# Reading an antibody interface on a YdhG-like domain

The surface this binder covers is largely helical, with hydrophobic side chains lying among charged ones and an acidic stretch at one edge. It belongs to a YdhG-like domain-containing protein from Hyphomonadaceae, and the binder is an antibody Fv. All structures and binding outcomes here come from computation, and none is an experimental measurement.

Target sequence: MPLPKAVAGYFDKLEGPMKAVAIRLSEAVYERGPHLKATYAWGQPCWIGNERVVSIMAHARHCNLQLWSGARMAEQYFGRIEGSGKMLRHVKVRSPDEIDDELIDIIDRAIQLDQDAPVRVR

Starting binder: VH: QVQLQQSGPELVRPGVSVKISCKGSGHTLTNYAIHWVRQSHVKSLEWIGVILEVFSLKNYNQRFKGKATMTVDKSSSTAYLELARLTSEDSAIYYCSRSYWFSRSGSVYWGQGTTLTVSS VL: DIMLTQSPLSLPVSLGDQASISCRSSQGFRSSFSRAFFEWYLQKPGQSPKLLIYKASKRASGVPDRFSGSGSGTDFILKISRVEAEDLGVYYCFQNYDFSGTFGGGTKLEIK

Predicted complex (target, then binder):
Amino acid sequence: MPLPKAVAGYFDKLEGPMKAVAIRLSEAVYERGPHLKATYAWGQPCWIGNERVVSIMAHARHCNLQLWSGARMAEQYFGRIEGSGKMLRHVKVRSPDEIDDELIDIIDRAIQLDQDAPVRVR
Amino acid sequence: QVQLQQSGPELVRPGVSVKISCKGSGHTLTNYAIHWVRQSHVKSLEWIGVILEVFSLKNYNQRFKGKATMTVDKSSSTAYLELARLTSEDSAIYYCSRSYWFSRSGSVYWGQGTTLTVSS
Amino acid sequence: DIMLTQSPLSLPVSLGDQASISCRSSQGFRSSFSRAFFEWYLQKPGQSPKLLIYKASKRASGVPDRFSGSGSGTDFILKISRVEAEDLGVYYCFQNYDFSGTFGGGTKLEIK
């Protein structure tokens, strides 16, 4: 599926080595959740199922895979999921090699939580 | 279905530049990765680079930095490979190929090739 | 800067033989995601290359089931269970993991 223009524009503006990482990470999200709708919101690409599932934020030396149900799943991944937010957590991704089988499982779990108990953001 | 049509053969003198075209019929290039590949008379395929127009991403094989320049013209759905300061070692068949930028679809299309001969 | 080393360079066979072609990567493809960017191509004389295997192990549309791909980490193998005349040509492995593509050196499958 083509990305919406606003979402593609985010990746287009990126510079440096995190551009490739961000693009590959978005590809992983699409492969695991092809039913998710990509949108540009809150200054970042965001993938929506029943509610917000994941977002991508590129920084100078890493990308964040933002997990909108991250607090509910963080304990299962023993430090891989970082942050202290009430709901939102993240995984830092520094190279395509870090898009590993555990990260894929994290994406799958986030999608499953959206199906079973979508994030309440109202 | 005709997917990619490349420009015709080129016979050029050393030291000049040439621009090879690769036109996609019936499709925009927005969601495609365009790869350029050459094949010399020794028959190995060499990857020159990839351009993802939608993301303004260009990445070149180090051996071709300064030699090759890839561009895309959105309005004509045409990708270009420009080669500078040609020598006889640049004589080869040049191919473009196209896949979705998430190259996992199993859909890869190749142009017919453009023969470049750099005479001495 | 990933290098792919194919072996053998030339593989003489009789029709009906099993054939096996190896591709070794200088860098490991450690996850299922990274392996998805590993491909095999066949080039027959006078033709453009044709995709045979994508995602390391999936046959492209129209590719007969006698072709199979496998491997992980640094070692990838293409197998042909029963070679037919139409299978002759040069085989290349290819990777595009970090938008920096690499071809193997090629393996010529030819009749003894």

HC and LC mark the binder's heavy and light chains, each numbered sequentially rather than by an antibody scheme. Residues without either label belong to the target. Each design is built on, and compared with, the best so far, called the working design.

## 1. LC D98L

Q: LC Asp98, in CDR-L3, rests against Pro96. What happens with a leucine here?

A: Predicted binding is much weaker, and the starting binder stays. The model cannot place the variant with confidence. Leucine might seem a natural partner for proline, but the aspartate may help shape its loop.

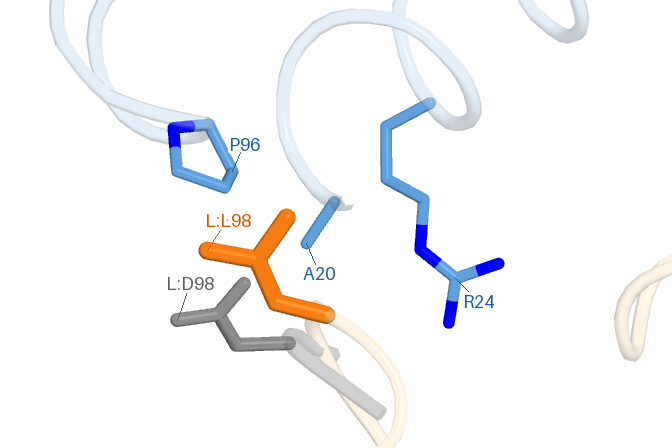
LC D98L, laid onto the earlier pose near Ala20, Arg24 and Pro96, with the old side chain gray, the new one orange and target residues blue. The close-ups each come from a single predicted structure, whose polar contacts are dashed; only those that persist from model to model count as bonds in the text.

## 2. LC Y97L

Q: LC Tyr97, also in CDR-L3, touches Pro96 and Asp97, hydrogen-bonds to the Asp97 backbone, and binds Arg24 through its own backbone. How does leucine compare?

A: Predicted affinity increases, and this becomes the working design. Leucine keeps the Arg24 bond and both packing contacts, giving up the bond to Asp97. A smaller aliphatic side chain may simply fit better.

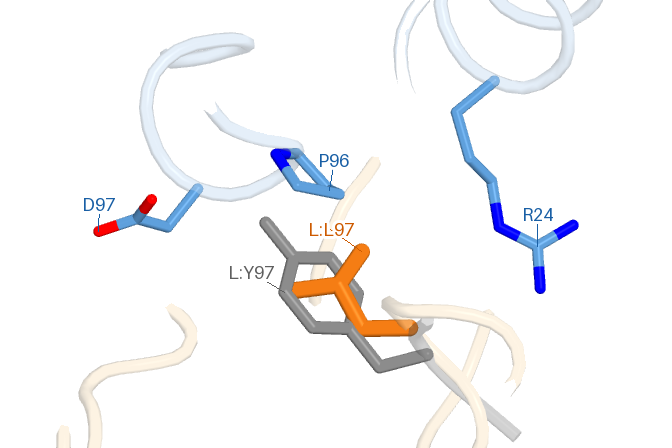
LC Y97L beside Arg24, Pro96 and Asp97.

## 3. HC F55Y and HC F102H

Q: HC Phe55 in CDR-H2 nestles among Leu3, Ala8, Phe11 and Ile23, while HC Phe102 in CDR-H3 touches Met1. What if both rings become more polar?

A: The pair is predicted to be deleterious and is dropped. HC Tyr55 loses Leu3, and HC His102 meets Glu27 instead of Met1. A hydroxyl may suit that hydrophobic patch poorly, though either substitution could be responsible.

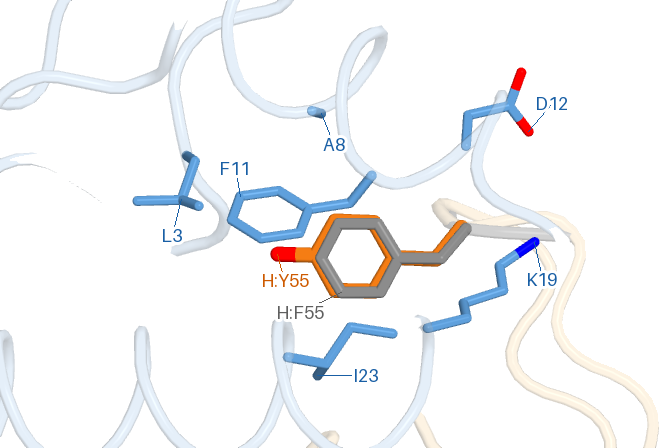
HC F55Y among Leu3, Ala8, Phe11, Asp12, Lys19 and Ile23.

## 4. HC N31Y and HC W101Y

Q: HC Asn31 in CDR-H1 only grazes Pro2, and HC Trp101 in CDR-H3 lies against Leu3 and Glu27. What do tyrosines do here?

A: Together they are predicted to be neutral, so the working design stands. HC Tyr31 settles against Pro2, while HC Tyr101 keeps Glu27 and trades Leu3 for Ile23. Gains and losses may cancel.

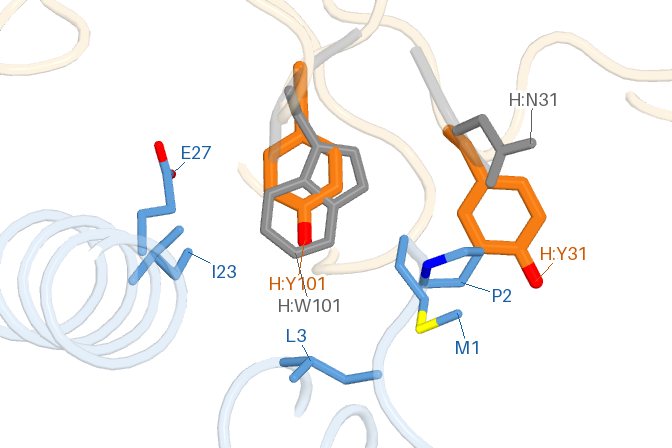
HC N31Y and HC W101Y near Met1, Pro2, Leu3, Ile23 and Glu27.

## 5. LC S31Y and LC D98E

Q: LC Ser31 in CDR-L1 hydrogen-bonds to the Ile99 backbone and touches Asp100 and Asp101. LC Asp98 now just brushes Ala20 and Pro96. What follows from enlarging both?

A: Predicted affinity decreases sharply, and neither is kept. The binder shifts, and neither new residue holds a steady target contact. Tyrosine may crowd the acidic loop, or losing the aspartate may again matter.

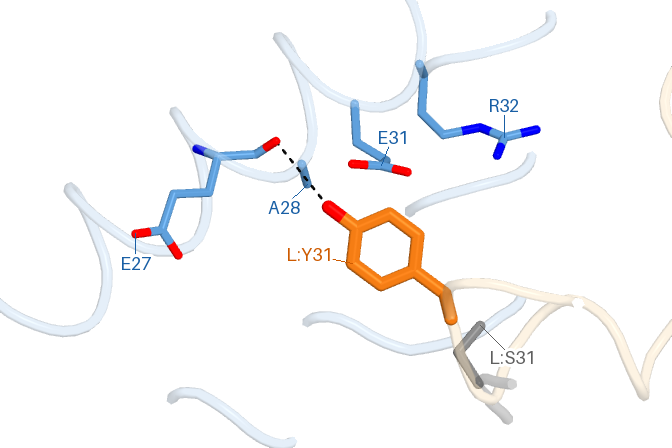
LC S31Y, with the old binder laid onto the new pose, near Glu27, Ala28, Glu31 and Arg32.

## 6. HC L57I and LC L97F

Q: HC Leu57 in CDR-H2 skims Lys19 and Ile23, and LC Leu97 contacts Arg24, Pro96 and Asp97. How do isoleucine and phenylalanine fare?

A: Predicted binding is weaker, and the pair is set aside. HC Ile57 engages Ile23, but LC Phe97 loses Asp97, and HC Ser56 loses its backbone bond to Lys19. The result fits a preference for leucine over a ring at LC 97 without isolating it.

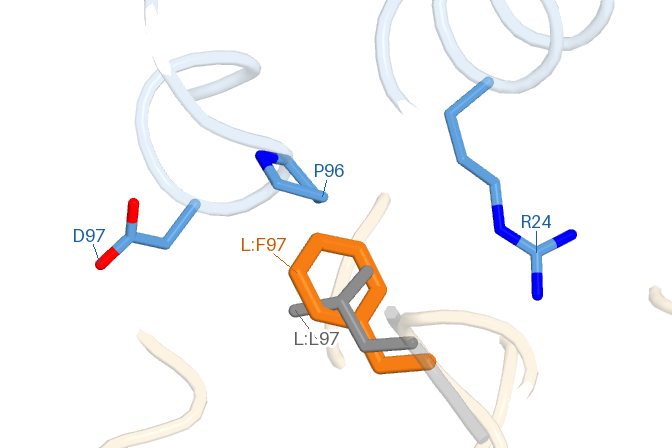
LC L97F beside Arg24, Pro96 and Asp97.

## 7. HC V54I and LC A36S

Q: HC Val54 in CDR-H2 hardly reaches Ala8 and Asp12, and LC Ala36 in CDR-L1 has no lasting target contact. What does slightly enlarging each do?

A: The combination is predicted to be beneficial, and both substitutions enter the working design. HC Ile54 now rests on Ala8, while LC Ser36 stays clear of the target. HC Leu57 also gains Lys19, and HC Trp101 gains Met1. Isoleucine's longer reach is a plausible cause, though the serine could act indirectly.

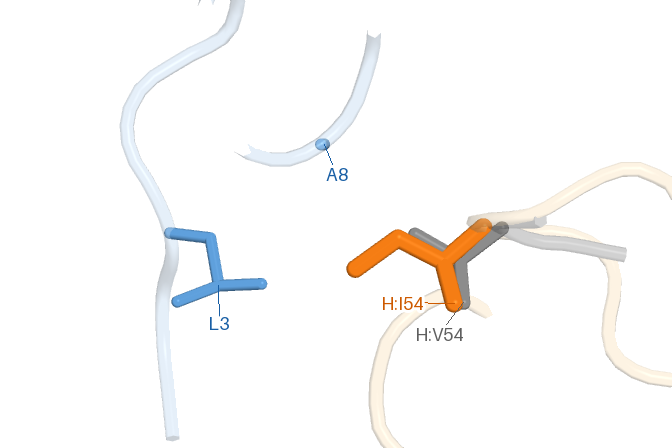
HC V54I near Leu3 and Ala8.

## 8. HC F102P and LC F33Y

Q: HC Phe102 now touches Met1 and Tyr30, and LC Phe33 in CDR-L1 sits among Arg24, Glu27, Ala28 and Ile99. What about proline and tyrosine, respectively?

A: This design is predicted to be severely damaging and is discarded. No reliable binding arrangement emerges. Proline could distort CDR-H3, or the added hydroxyl could lack room; the two cannot be separated here.

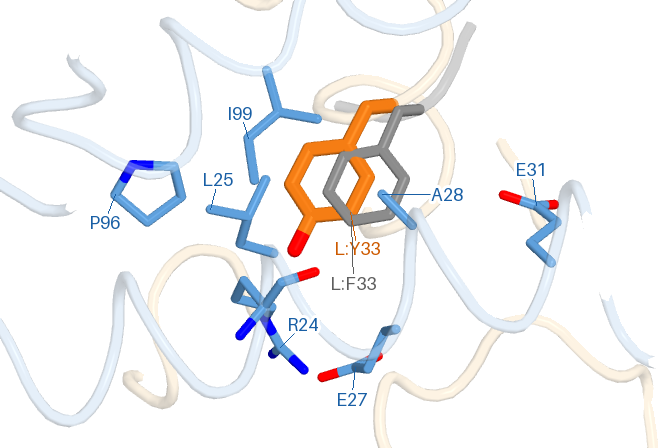
LC F33Y, laid onto the earlier pose, among Arg24, Glu27, Ala28 and Ile99.

## 9. HC L57F and LC S31N

Q: HC Leu57 leans on Lys19, and LC Ser31 bonds to the Ile99 backbone beside Asp100 and Asp101. What do phenylalanine and asparagine bring?

A: Predicted binding is stronger, and both are carried forward. HC Phe57 spans Lys19, Ala20 and Ile23, plausibly covering more of the helix's nonpolar surface. LC Asn31 keeps Asp100 and bonds to the Asp97 backbone instead. HC Ser56 loses its backbone bond to Asp12.

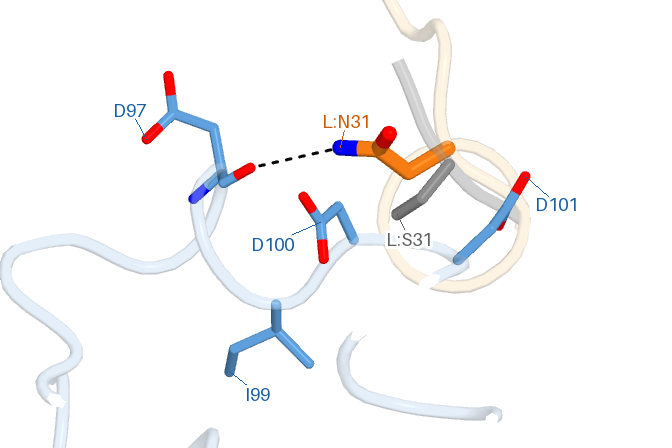
LC S31N beside Asp97, Ile99, Asp100 and Asp101.

## 10. LC F33I

Q: LC Phe33 lies against Arg24, Ala28 and Ile99. How does a branched hydrophobic side chain serve in place of the ring?

A: Predicted affinity decreases steeply, so phenylalanine stays. Isoleucine leaves Arg24 and Ala28, lying instead by Ile99, Asp100, Asp101 and Ile104. LC Arg30 gains a salt bridge to Asp97, but HC Phe55 loses Ala8, and HC Trp101 loses Ile23 and Glu27. The ring probably seats the whole binder by joining helix and loop.

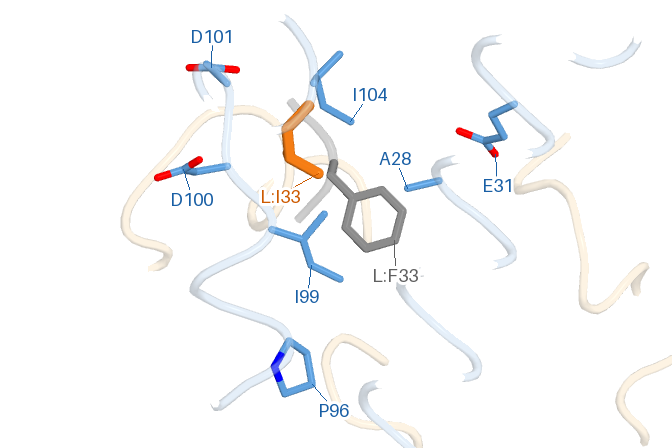
LC F33I near Ala28, Ile99, Asp100, Asp101 and Ile104.

## 11. LC F37N

Q: LC Phe37 in CDR-L1 lies along Arg24. What does a polar asparagine do there?

A: The substitution is predicted to be deleterious and is not kept. Asparagine hydrogen-bonds to Arg24, but HC Arg104 comes close to that like charge and loses its Glu31 salt bridge. HC Trp101 also loses Glu27. Nonpolar cover for the arginine may be worth more than a hydrogen bond.

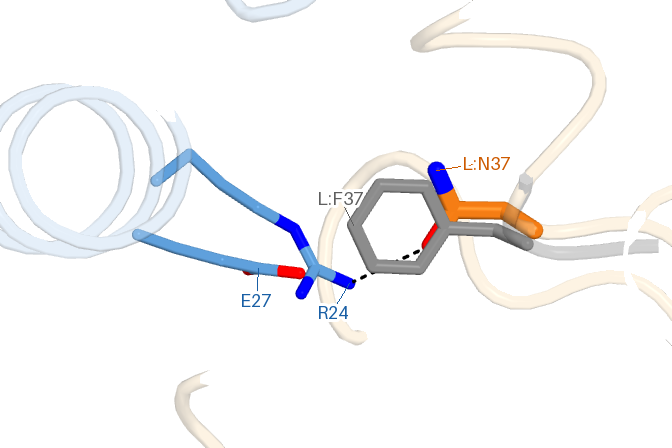
LC F37N beside Arg24 and Glu27.

## 12. LC N31S

Q: LC Asn31 bonds to the Asp97 backbone and touches Asp100. What happens when it returns to serine?

A: Predicted affinity is about the same, and asparagine remains. Serine restores the Ile99 backbone bond, while HC Arg104 loses its bridge to Glu31. Either small polar residue seems adequate, which points to HC L57F as the main gain in design 9.

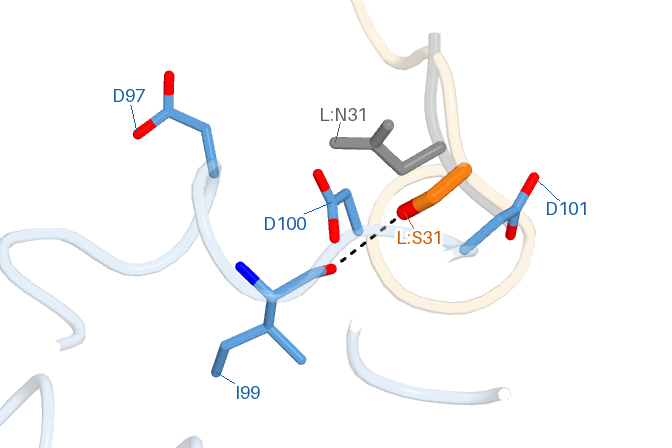
LC N31S beside Asp97, Ile99, Asp100 and Asp101.

## 13. HC S56T

Q: HC Ser56 in CDR-H2 hydrogen-bonds to Asp12. How does threonine compare?

A: It is predicted to be tolerated, with no gain, so serine stays. The Asp12 bond persists, suggesting that the shared hydroxyl does the work.

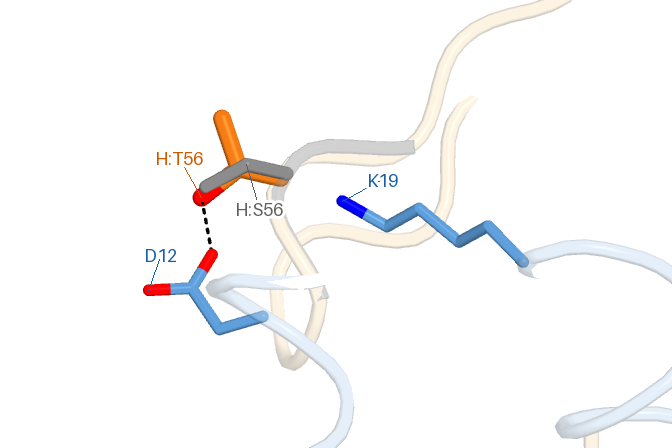
HC S56T near Asp12 and Lys19.

## 14. LC N96E

Q: LC Asn96 in CDR-L3 makes a backbone hydrogen bond to Arg24. What comes of placing glutamate near that positive charge?

A: Predicted binding is far weaker, and the substitution is dropped. The binder moves, and the glutamate finds no stable partner on the target. HC Arg104 loses its bridges to Glu27 and Glu31, and HC Trp101 loses Glu27. The charge may disturb CDR-L3 or be repelled by nearby acidic residues.

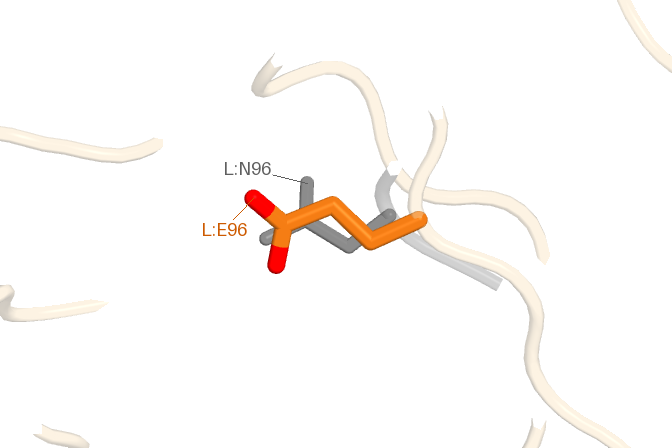
LC N96E, with the old binder laid onto the new pose and no target residue close enough to draw.

## 15. LC F37L and LC N96Q

Q: LC Phe37 and LC Asn96 both meet Arg24, by packing and a backbone bond respectively. What about leucine and glutamine?

A: The pair is predicted to be neutral, leaving the working design in place. Both Arg24 contacts survive, although HC Arg104 nears Arg24 and loses Glu31. Glutamine is about glutamate's size, so charge probably caused the loss in design 14. HC Arg104 shifts much as in design 11, so that loss more likely reflects polarity at LC 37.

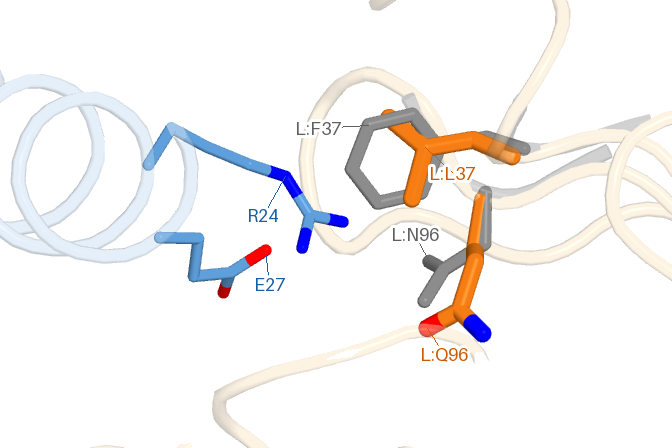
LC F37L and LC N96Q near Arg24 and Glu27.

## 16. HC F55M and HC F57R

Q: HC Phe55 covers Leu3, Ala8, Phe11 and Ile23, and HC Phe57 covers Lys19, Ala20 and Ile23. How do flexible methionine and charged arginine perform?

A: They are predicted to be highly damaging, and both rings stay. The model finds no convincing placement for the binder. Methionine may fill the patch poorly, and arginine may repel Lys19, but neither is tested alone.

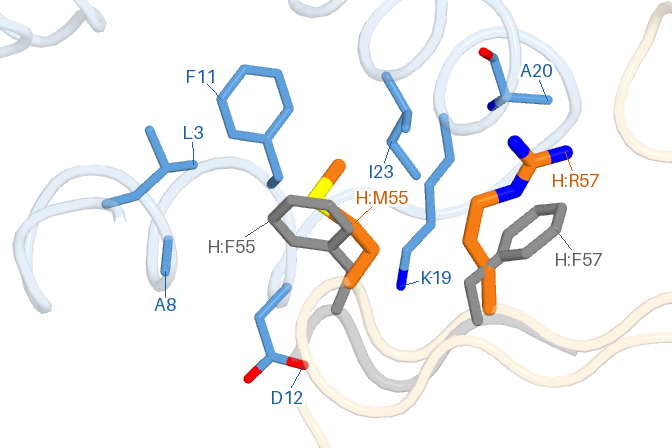
HC F55M and HC F57R, laid onto the earlier pose, near Leu3, Ala8, Phe11, Lys19, Ala20 and Ile23.

## 17. LC N31K and LC S32K

Q: LC Asn31 contacts Asp97 and Asp100, while LC Ser32 bonds to Asp101 through both backbone and side chain. How do lysines fare against this acidic stretch?

A: Predicted affinity decreases, and the pair is not adopted. LC Lys31 forms a salt bridge with Asp97 but loses the bond to its backbone, and LC Lys32 keeps only its backbone bond to Asp101. An exposed salt bridge may not repay the loss of short, well-placed hydrogen bonds.

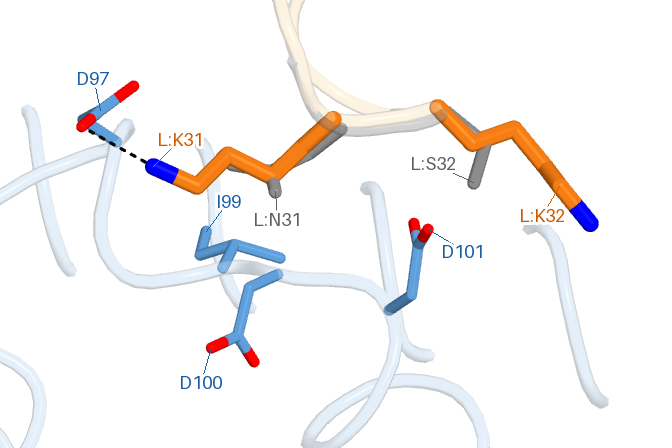
LC N31K and LC S32K beside Asp97, Ile99, Asp100 and Asp101.

## What this target wants from a binder

The best overall is design 9, carrying HC V54I, HC L57F, LC S31N, LC A36S and LC Y97L. Its interface is modelled with confidence, and its predicted binding is much stronger than the starting binder's.

Final binder: VH: QVQLQQSGPELVRPGVSVKISCKGSGHTLTNYAIHWVRQSHVKSLEWIGVILEIFSFKNYNQRFKGKATMTVDKSSSTAYLELARLTSEDSAIYYCSRSYWFSRSGSVYWGQGTTLTVSS VL: DIMLTQSPLSLPVSLGDQASISCRSSQGFRNSFSRSFFEWYLQKPGQSPKLLIYKASKRASGVPDRFSGSGSGTDFILKISRVEAEDLGVYYCFQNLDFSGTFGGGTKLEIK

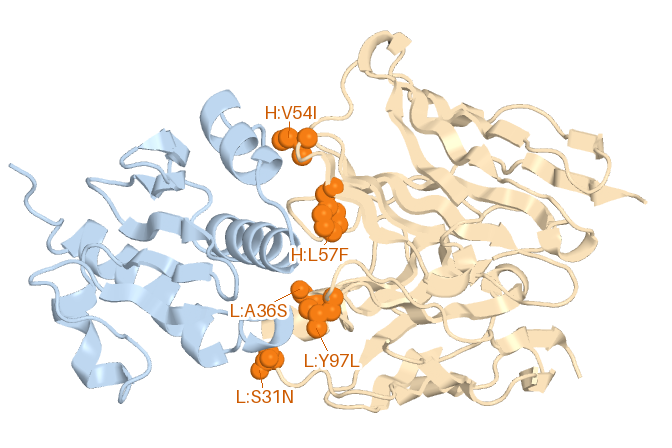
The final complex, with the target pale blue, the binder pale orange and side chains that differ from the start as orange spheres.

The predictions favor broad hydrophobic cover from CDR-H2: HC Ile54 on Ala8, HC Phe55 among Leu3, Ala8, Phe11 and Ile23, and HC Phe57 along Lys19, Ala20 and Ile23. Between them, HC 56 offers a small hydroxyl side chain to Asp12. In CDR-H3, HC Trp101 and HC Phe102 extend the cover, and HC Arg104 pairs with Glu27 and Glu31.

Arg24 is the light chain's focus. Around it, the predictions favor phenylalanine at LC 33, a hydrophobic residue at LC 37, an uncharged amide at LC 96 and leucine at LC 97, with LC Phe99 alongside, untested. Small polar residues at LC 31 and LC 32 suit the acidic edge.

The predictions argue against replacing LC Phe33 or LC Asp98, even though the aspartate makes little contact, and against a polar residue at LC 37. They also caution against adding charge merely because an opposite charge is near: neither glutamate by Arg24 nor paired lysines by the aspartates improves predicted binding.